Nanobody variants against bacteriophage lambda head decoration protein D

The target is bacteriophage lambda head decoration protein D, from Vibrionaceae: MTEVYDYTPDYFIAGDEPLRTGLATVAAGQTFERLTPLMLQKDSGGGEDTSLLVVWDGTPGAAVAMSAKAVEALAADTAVPFYKTGCFRTSFVQWPDGVSDTLKQAAFLGSPISVNDEL

The starting nanobody, numbered sequentially along the chain: EVKLVESGGGLVQPGGSLRLSCAASGFNVIILEMAWYRQTPGKQRDLVADIVINGYAKYGDSVKGRFTISRDNTKNTVYLQMNSLKPEDTAVYYCTATWRYRDRPPGLYTSWGQGTQVTVSS

This is the structural model for those sequences.
């Protein structure tokens, strides 16, 4: 995995934890905006994580990455930049509809990514 | 669709205890979060406590230390243990669930129970 630095000032950072980027493969067919929680796709049996990223489905503790750019209707599995660490302002994250504040705080538990409540 | 069945409400003296239960059922669903809200007449519903499927829980400020939320994921049932009850805890308590279908495109849904009355008076 190749590490990618983002030099744009990041208004969505909520703390002083380092913001680190990388490249990872997003599954074909995905559409998401920048700052979307991502998770590992499960294999066809549902038990094992693959190496492909998909949009987080609301499962607590399953979000492992934050998208660093928007993608639309990918024709094939595609390497894209993502944030692998950092503390993000909750209000700027592109949460799926219907996600409660409690689910937002649970999404990244166990990962080096965190979110803070907004004022 | 997820259906919620609440139980455990009633009348209790100040300082007493009650345990509310809410069982969730549905076909081909994952229930990601269950919560209790309460409402007094003329006021908005307030979050009492919520708990996500992995056990992470939050509480409203007025109930911290007195109420405990817990969840049995094998029964899809949430419990609210209410101790040291005060007259201001008198309200209709609503169970909610946030859920998704197991095998469908992303989308979260919310179901609400019918409400159960808790009355705390001498």
């Amino acid at each position: 995995m190749t590490e990618v630095y983002d030099y744009t000032p990041d208004y969505f950072i909520a703390g002083d934890e380092p913001l680190r980027t990388g490249l990872a493969t997003v599954a074909a067919g995905q559409t998401f905006e920048r700052l979307t929680p991502l998770m590992l796709q499960k294999d066809s049996g549902g038990g094992e994580d693959t190496s492909l990223l998909v949009v987080w489905d609301g499962t607590p503790g399953a979000a492992v990455a934050m998208s660093a750019k928007a993608v639309e209707a990918l024709a094939a599995d595609t390497a894209v930049p993502f944030y692998k660490t950092g503390c993000f302002r909750t209000s700027f994250v592109q949460w799926p509809d219907g996600v409660s504040d409690t689910l937002k705080q649970a999404a990244f538990l166990g990962s080096p990514i965190s979110v803070n409540d907004e004022l | 669709e997820v259906k919620l069945v609440e139980s455990g409400g009633g009348l209790v003296q100040p300082g007493g205890s009650l345990r509310l239960s809410c069982a969730a059922s549905g076909f081909n669903v994952i229930i990601l979060e269950m919560a209790w809200y309460r409402q007094t007449p003329g006021k908005q519903r307030d979050l009492v406590a919520d708990i996500v499927i992995n056990g992470y829980a939050k509480y409203g400020d007025s109930v911290k230390g007195r109420f405990t939320i817990s969840r049995d994921n094998t029964k899809n049932t949430v419990y609210l243990q209410m101790n040291s009850l005060k007259p201001e805890d008198t309200a209709v308590y609503y169970c909610t669930a946030t859920w998704r279908y197991r095998d469908r495109p992303p989308g979260l849904y919310t179901s609400w129970g019918q409400g159960t009355q808790v009355t705390v008076s001498s």

All structures and binding outcomes here are computed predictions, not measurements.

Problem 1. E33I + V52F + T98I makes all three of the nanobody's binding loops, CDR1, CDR2 and CDR3, more hydrophobic. The parent, meaning the best design so far, is the starting nanobody, which has no reliable placement on the target and so no known contacts. Is this design predicted to be a stronger binder than the parent, or a weaker one? Solution. A weaker one. It has no reliable placement either, so contacts cannot explain the loss. The mutations are dropped.

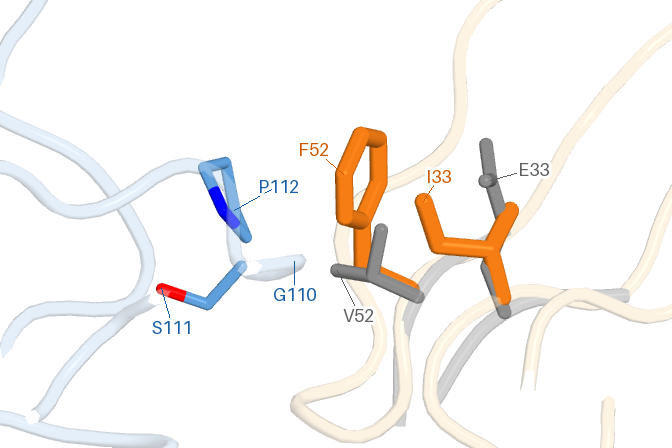
V52F and E33I near target G110, S111 and P112, with the parent laid onto the new pose, old side chains in gray, new ones in orange and target residues in blue. The close-ups each come from a single predicted structure, whose polar contacts are dashed; the text goes by what most predictions agree on, which may be fewer bonds.

Problem 2. G107R replaces a flexible CDR3 glycine with a long, positively charged side chain. Would this design be expected to bind the target better or worse than the parent? Solution. Worse. Arginine restricts the backbone as well as adding charge, but with both poses uncertain, neither effect can be blamed. The parent keeps G107.

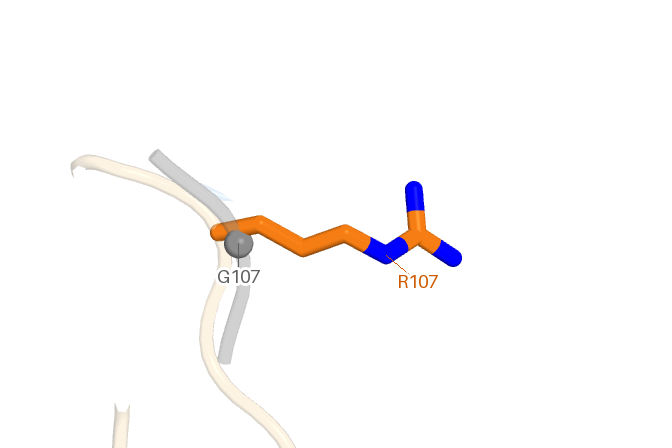
G107R, with no target residue close enough to be drawn.

Problem 3. E33I + K58Q removes a negative charge from CDR1 and a positive one from CDR2. Assuming this design were built, would it be expected to beat the parent at binding? Solution. Probably not; it is predicted to fall short. Net charge is unchanged, which suggests that the individual side chains matter, though no dependable contacts show how. Neither mutation is kept.

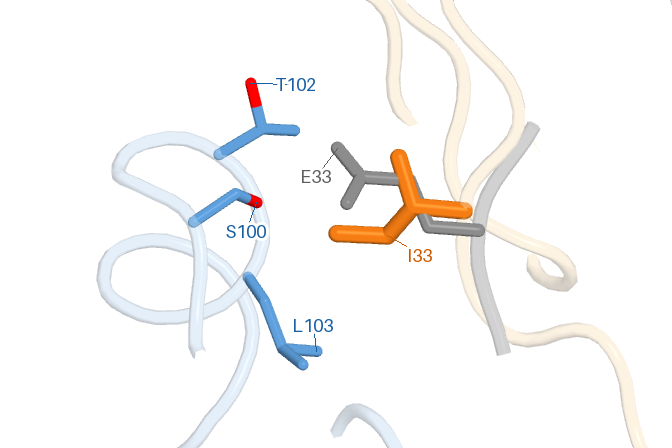
E33I beside target S100, T102 and L103.

Problem 4. N54F + K58L + L108W makes two polar CDR2 positions hydrophobic and enlarges a CDR3 leucine to tryptophan. Which better describes the modelled design, a stronger binder than the parent or a weaker one? Solution. A weaker one, so the parent stands. Aromatic rings can bury much surface when they find a matching hollow, but no settled binding mode emerges here.

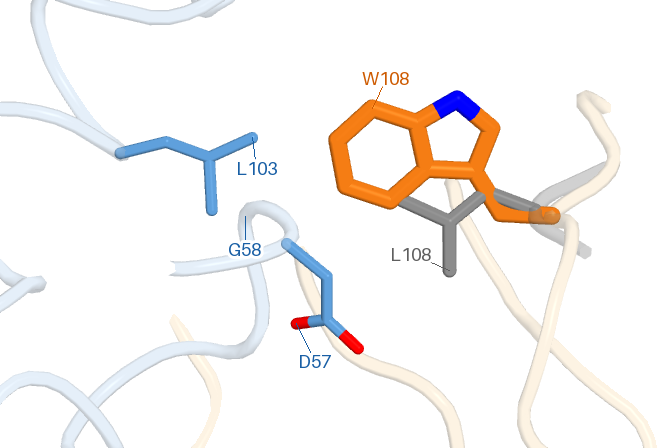
L108W near target D57, G58 and L103, with the parent laid onto the new pose.

Problem 5. K58I exchanges the CDR2 lysine for a branched, uncharged side chain. Is binding predicted to be better or worse than the parent's? Solution. Neither; it is about the same. The pose stays unresolved, but the tie suggests that a positive charge at binder position 58 contributes little in this background. The parent is retained.

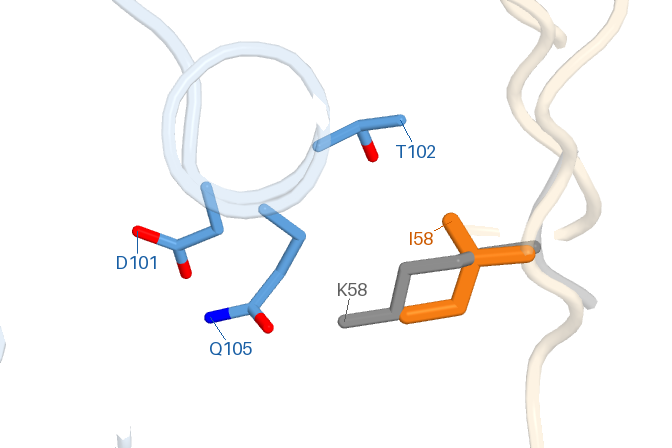
K58I beside target D101, T102 and Q105.

Problem 6. Y56M + R100K + L108N removes an aromatic ring from CDR2, swaps one positive group for another in CDR3 and makes that loop's leucine polar. If built, would this design be expected to outdo the parent? Solution. Probably not; its computed binding is weaker. With simultaneous mutations and no trustworthy pose, the cause cannot be located. None is carried forward.

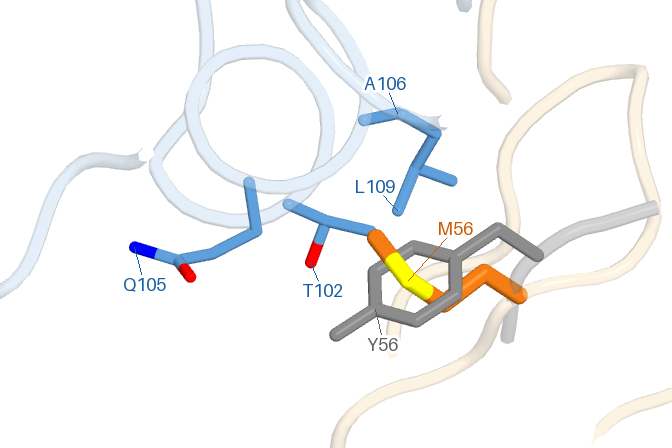
Y56M among target T102, Q105, A106 and L109.

Problem 7. L32H puts a polar imidazole ring in place of a CDR1 leucine. Does the prediction describe a stronger binder than the parent, or a weaker one? Solution. A weaker one, and L32 stays. No contacts can be assigned, but this lone mutation suggests that the position prefers leucine's shape or hydrophobicity.

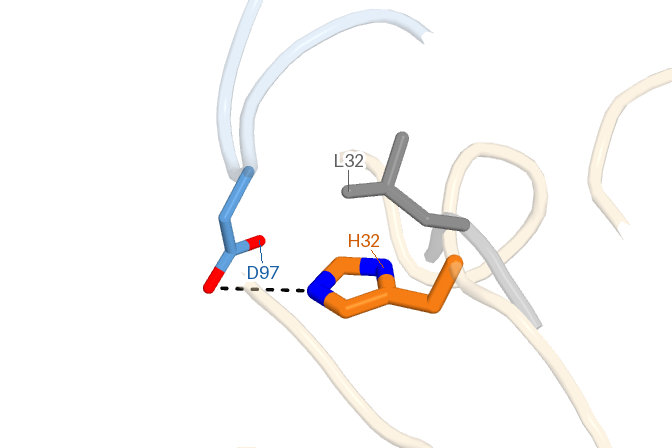
L32H near target D97, with the parent laid onto the new pose.

Problem 8. V52T + K58V + L108F introduces a hydroxyl and removes a charge in CDR2, while adding an aromatic ring in CDR3. Should this design bind better or worse than the parent, as modelled? Solution. Worse. Threonine is nearly valine's shape but costs more to bury, and phenylalanine needs more room than leucine. The uncertain placement leaves open whether either matters, and the set is discarded.

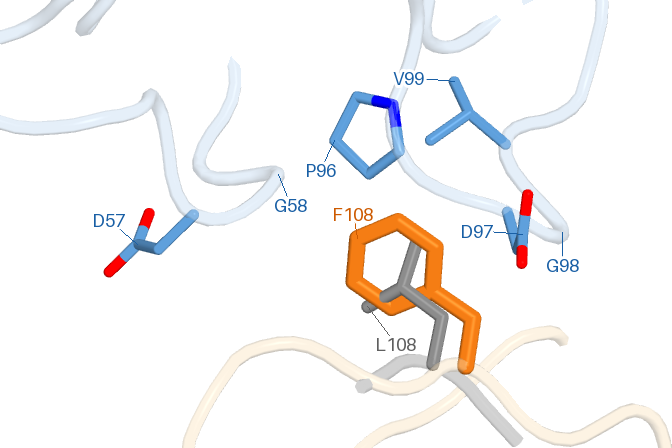
L108F with target D57, G58, P96, D97, G98 and V99.

Problem 9. E33N + Y56N + K58L shortens the CDR1 glutamate and a CDR2 tyrosine to neutral amides and makes the nearby lysine hydrophobic. Would this design, once built, be expected to beat the parent? Solution. Probably not; it is predicted to trail, and it is set aside. The tie for the similar K58I points tentatively toward the asparagines, but there are no firm contacts to support that inference.

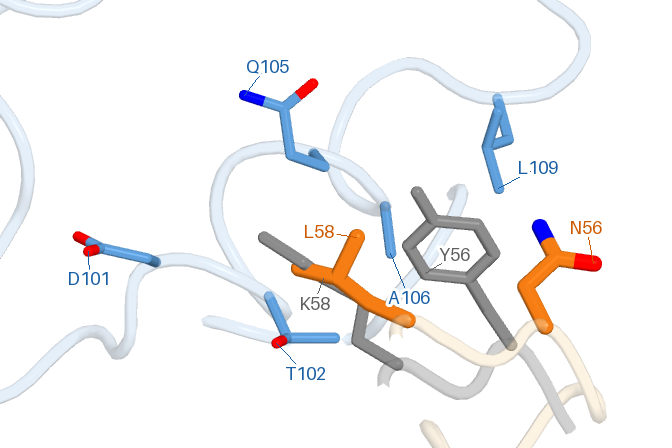
Y56N and K58L beside target D101, T102, Q105, A106 and L109.

Problem 10. R100Y + L108H replaces a charged residue and an aliphatic one in CDR3 with polar aromatic rings. Is the computed result a stronger binder than the parent, or a weaker one? Solution. A weaker one. Tyrosine cannot form arginine's salt bridges, and histidine is less hydrophobic than leucine, but the pose is too doubtful to tie the loss to either. Both original residues remain.

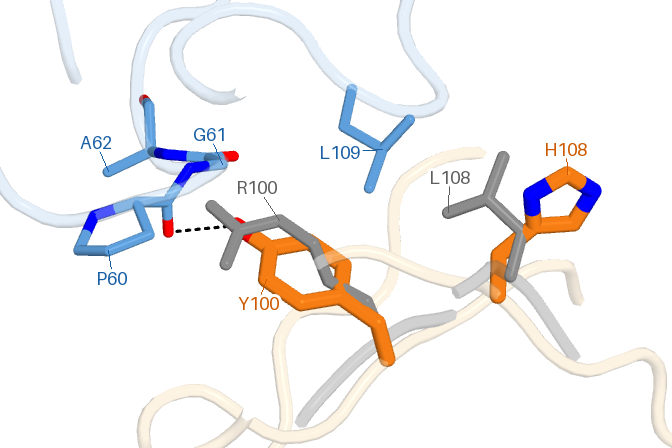
R100Y and L108H near target P60, G61, A62 and L109, with the parent laid onto the new pose.

Problem 11. L108K alone gives the CDR3 leucine's position a flexible, positively charged side chain. Would predicted binding be better or worse than the parent's? Solution. Worse, and the mutation is dropped. The contacts are undetermined, but the loss belongs to binder position 108, where lysine may be a poor substitute for a compact nonpolar group.

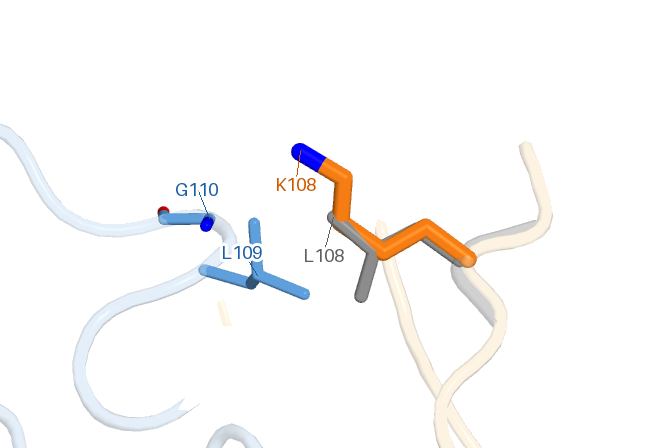
L108K near target L109 and G110, with the parent laid onto the new pose.

Problem 12. L108F keeps the same CDR3 position hydrophobic but makes it larger and flatter. Assuming it were built, would this design be expected to surpass the parent? Solution. Probably not; it is modelled as the weaker binder, again without a settled pose. Since both lysine and phenylalanine lose, leucine's size and shape seem to matter, beyond its hydrophobicity. L108 stays.

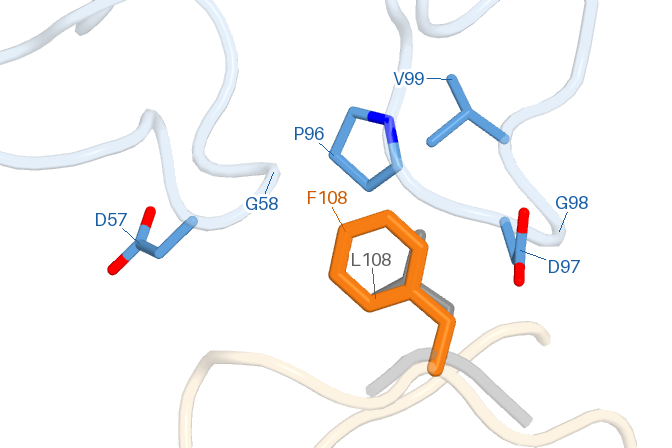
L108F near target D57, G58, P96, D97, G98 and V99.

Problem 13. I53T turns a CDR2 isoleucine, whose contacts are unknown, into a smaller branched residue bearing a hydroxyl. Which better describes the prediction, a stronger binder than the parent or a weaker one? Solution. A stronger binder, and it becomes the parent. The nanobody now has a definable pose, in which T53 only grazes target P60. So faint a contact hardly explains the gain. Threonine may instead suit the shape or solvent exposure of CDR2, letting its neighbours settle against the target.

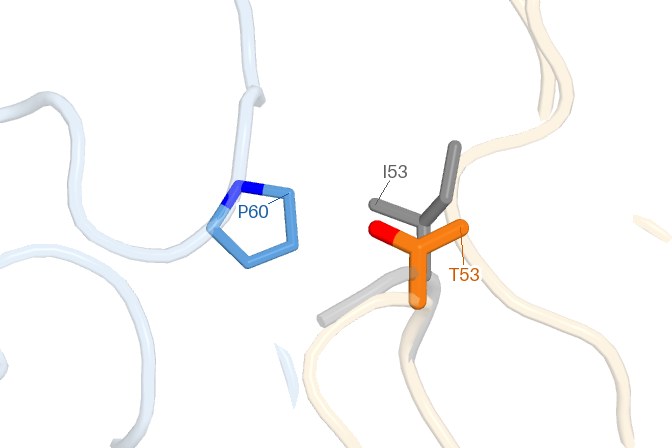
I53T beside target P60.

Problem 14. E33V + K58P is made on the parent carrying T53. There, E33 in CDR1 hydrogen-bonds to target S100, and K58 in CDR2 rests against target T102. Would this design be expected to bind better or worse than the parent? Solution. Far worse, and it can no longer be placed reliably. Valine cannot replace glutamate's hydrogen bond to the serine, while proline removes a backbone NH and may distort the end of CDR2. Either could account for the loss, and neither is kept.

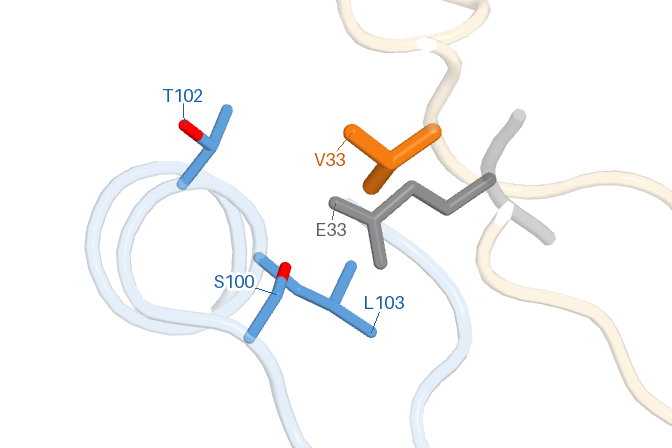
E33V with target S100, T102 and L103.

Problem 15. L108E puts a carboxylate in CDR3 where the parent's leucine lies against target G98 and V99. If built, would this design be predicted to beat the parent? Solution. Probably not; it is expected to fall far short, and its pose becomes uncertain. A glycine and a valine offer no countercharge for a buried glutamate, and nearby target D97 may repel it. Together with the earlier substitutions, this suggests a snug nonpolar site suited to leucine, which is retained.

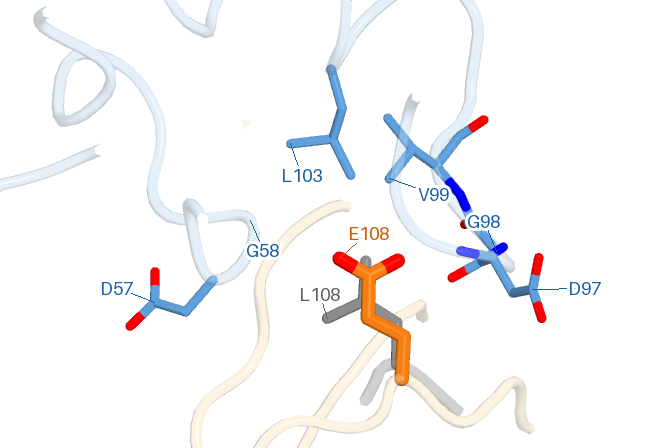
L108E near target D57, G58, D97, G98, V99 and L103, with the variant laid onto the parent's pose.

Problem 16. Y56F + K58V removes a hydroxyl and a charge from CDR2. In the parent, Y56 lies across target T102, Q105, A106 and L109, on and just past a helix, and K58 touches target T102. Is this design modelled as a stronger binder than the parent, or a weaker one? Solution. A stronger binder, and both mutations pass to the new parent. F56 and V58 keep the same target partners, so those contacts apparently need neither the hydroxyl nor the charge. In CDR3, binder T98 now meets target L103, and binder L108 gains a backbone-to-backbone hydrogen bond with target D97. The benefit may come from a small reseating of the whole nanobody, and it cannot be credited to either mutation alone.

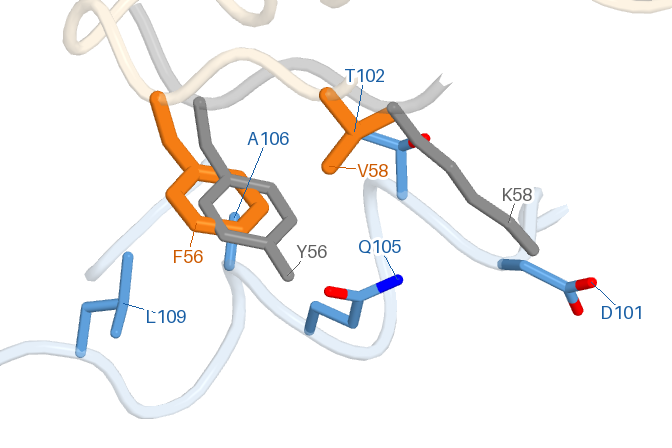
Y56F and K58V beside target D101, T102, Q105, A106 and L109.

Problem 17. R100H replaces a CDR3 arginine that presses against target D57 and forms a salt bridge with it. Is this design predicted to bind better or worse than the parent? Solution. Worse, so R100 stays. Histidine is shorter and mostly neutral, and it only brushes target D57, with no salt bridge. Binder F56 also loses contact with target A106, and binder T98 with target L103. The charge pair probably anchors CDR3 and helps hold more distant parts of the interface in place.

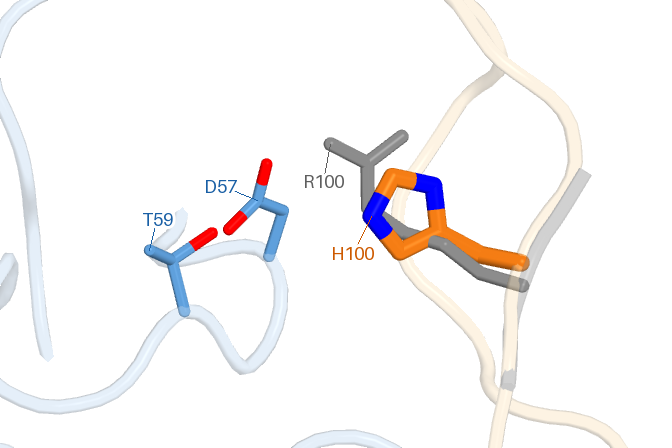
R100H beside target D57 and T59.

Problem 18. F56Y + A57T + G107R adds two hydroxyls to CDR2 and a positive charge to CDR3. In the parent, F56 covers target T102, Q105, A106 and L109, binder A57 has no lasting contact, and binder G107 just reaches target P96 and D97. Assuming this design were built, would it be expected to beat the parent? Solution. Most likely, yes; predicted binding improves, and all three mutations are kept. R107 forms a salt bridge with target D97, Y56 covers the same patch as F56, and T57 still has no steady partner. Binder L32 also gains contact with target L103. The salt bridge is a plausible contributor, but this design does not isolate it. G107R alone loses in design 2, so any benefit probably depends on the other mutations positioning the loop.

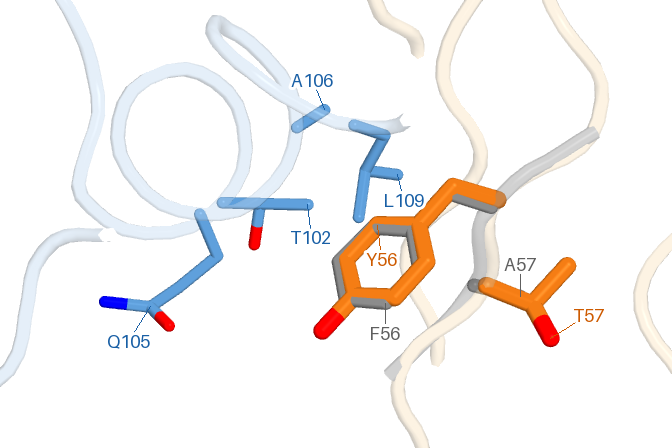
F56Y and A57T near target T102, Q105, A106 and L109.

The best design overall is design 18, which differs from the start by I53T + A57T + K58V + G107R. It is predicted to bind far better than the start, with moderate confidence in its modelled interface.

Its sequence is: EVKLVESGGGLVQPGGSLRLSCAASGFNVIILEMAWYRQTPGKQRDLVADIVTNGYTVYGDSVKGRFTISRDNTKNTVYLQMNSLKPEDTAVYYCTATWRYRDRPPRLYTSWGQGTQVTVSS

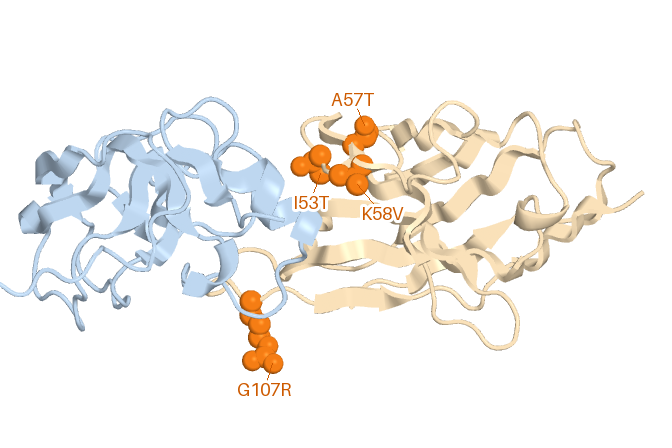
The whole final complex, with the target in pale blue, the binder in pale orange and side chains that differ from the start as orange spheres.

The predictions favor a binder whose CDR3 engages the target's two acidic loop residues, with arginine at binder position 100 pairing with target D57 and, in the final background, arginine at 107 pairing with target D97. Alongside them, binder P106 rests on target D57 and P96. Binder position 108 does best as leucine, which fits against target G98 and V99 while its backbone hydrogen-bonds to that of target D97.

Around the target helix, they favor nonpolar packing supported by hydrogen bonds. Binder L32, E33, V52 and T98 gather around target L103, and the acidic binder residues E33 and D50 hydrogen-bond to target S100 and T102, respectively. An aromatic ring at binder position 56, tyrosine or phenylalanine, covers target T102, Q105, A106 and L109. Binder V52 and N54 meet target P60, and between them threonine is preferred to isoleucine at 53, despite scarcely touching the target. Binder position 58 tolerates valine or isoleucine.

The predictions disfavor histidine at binder positions 32 and 100, a charge of either sign or a larger ring at 108, and the combination E33V + K58P. They also give no reward for adding hydrophobic bulk across several loops of the starting nanobody at once.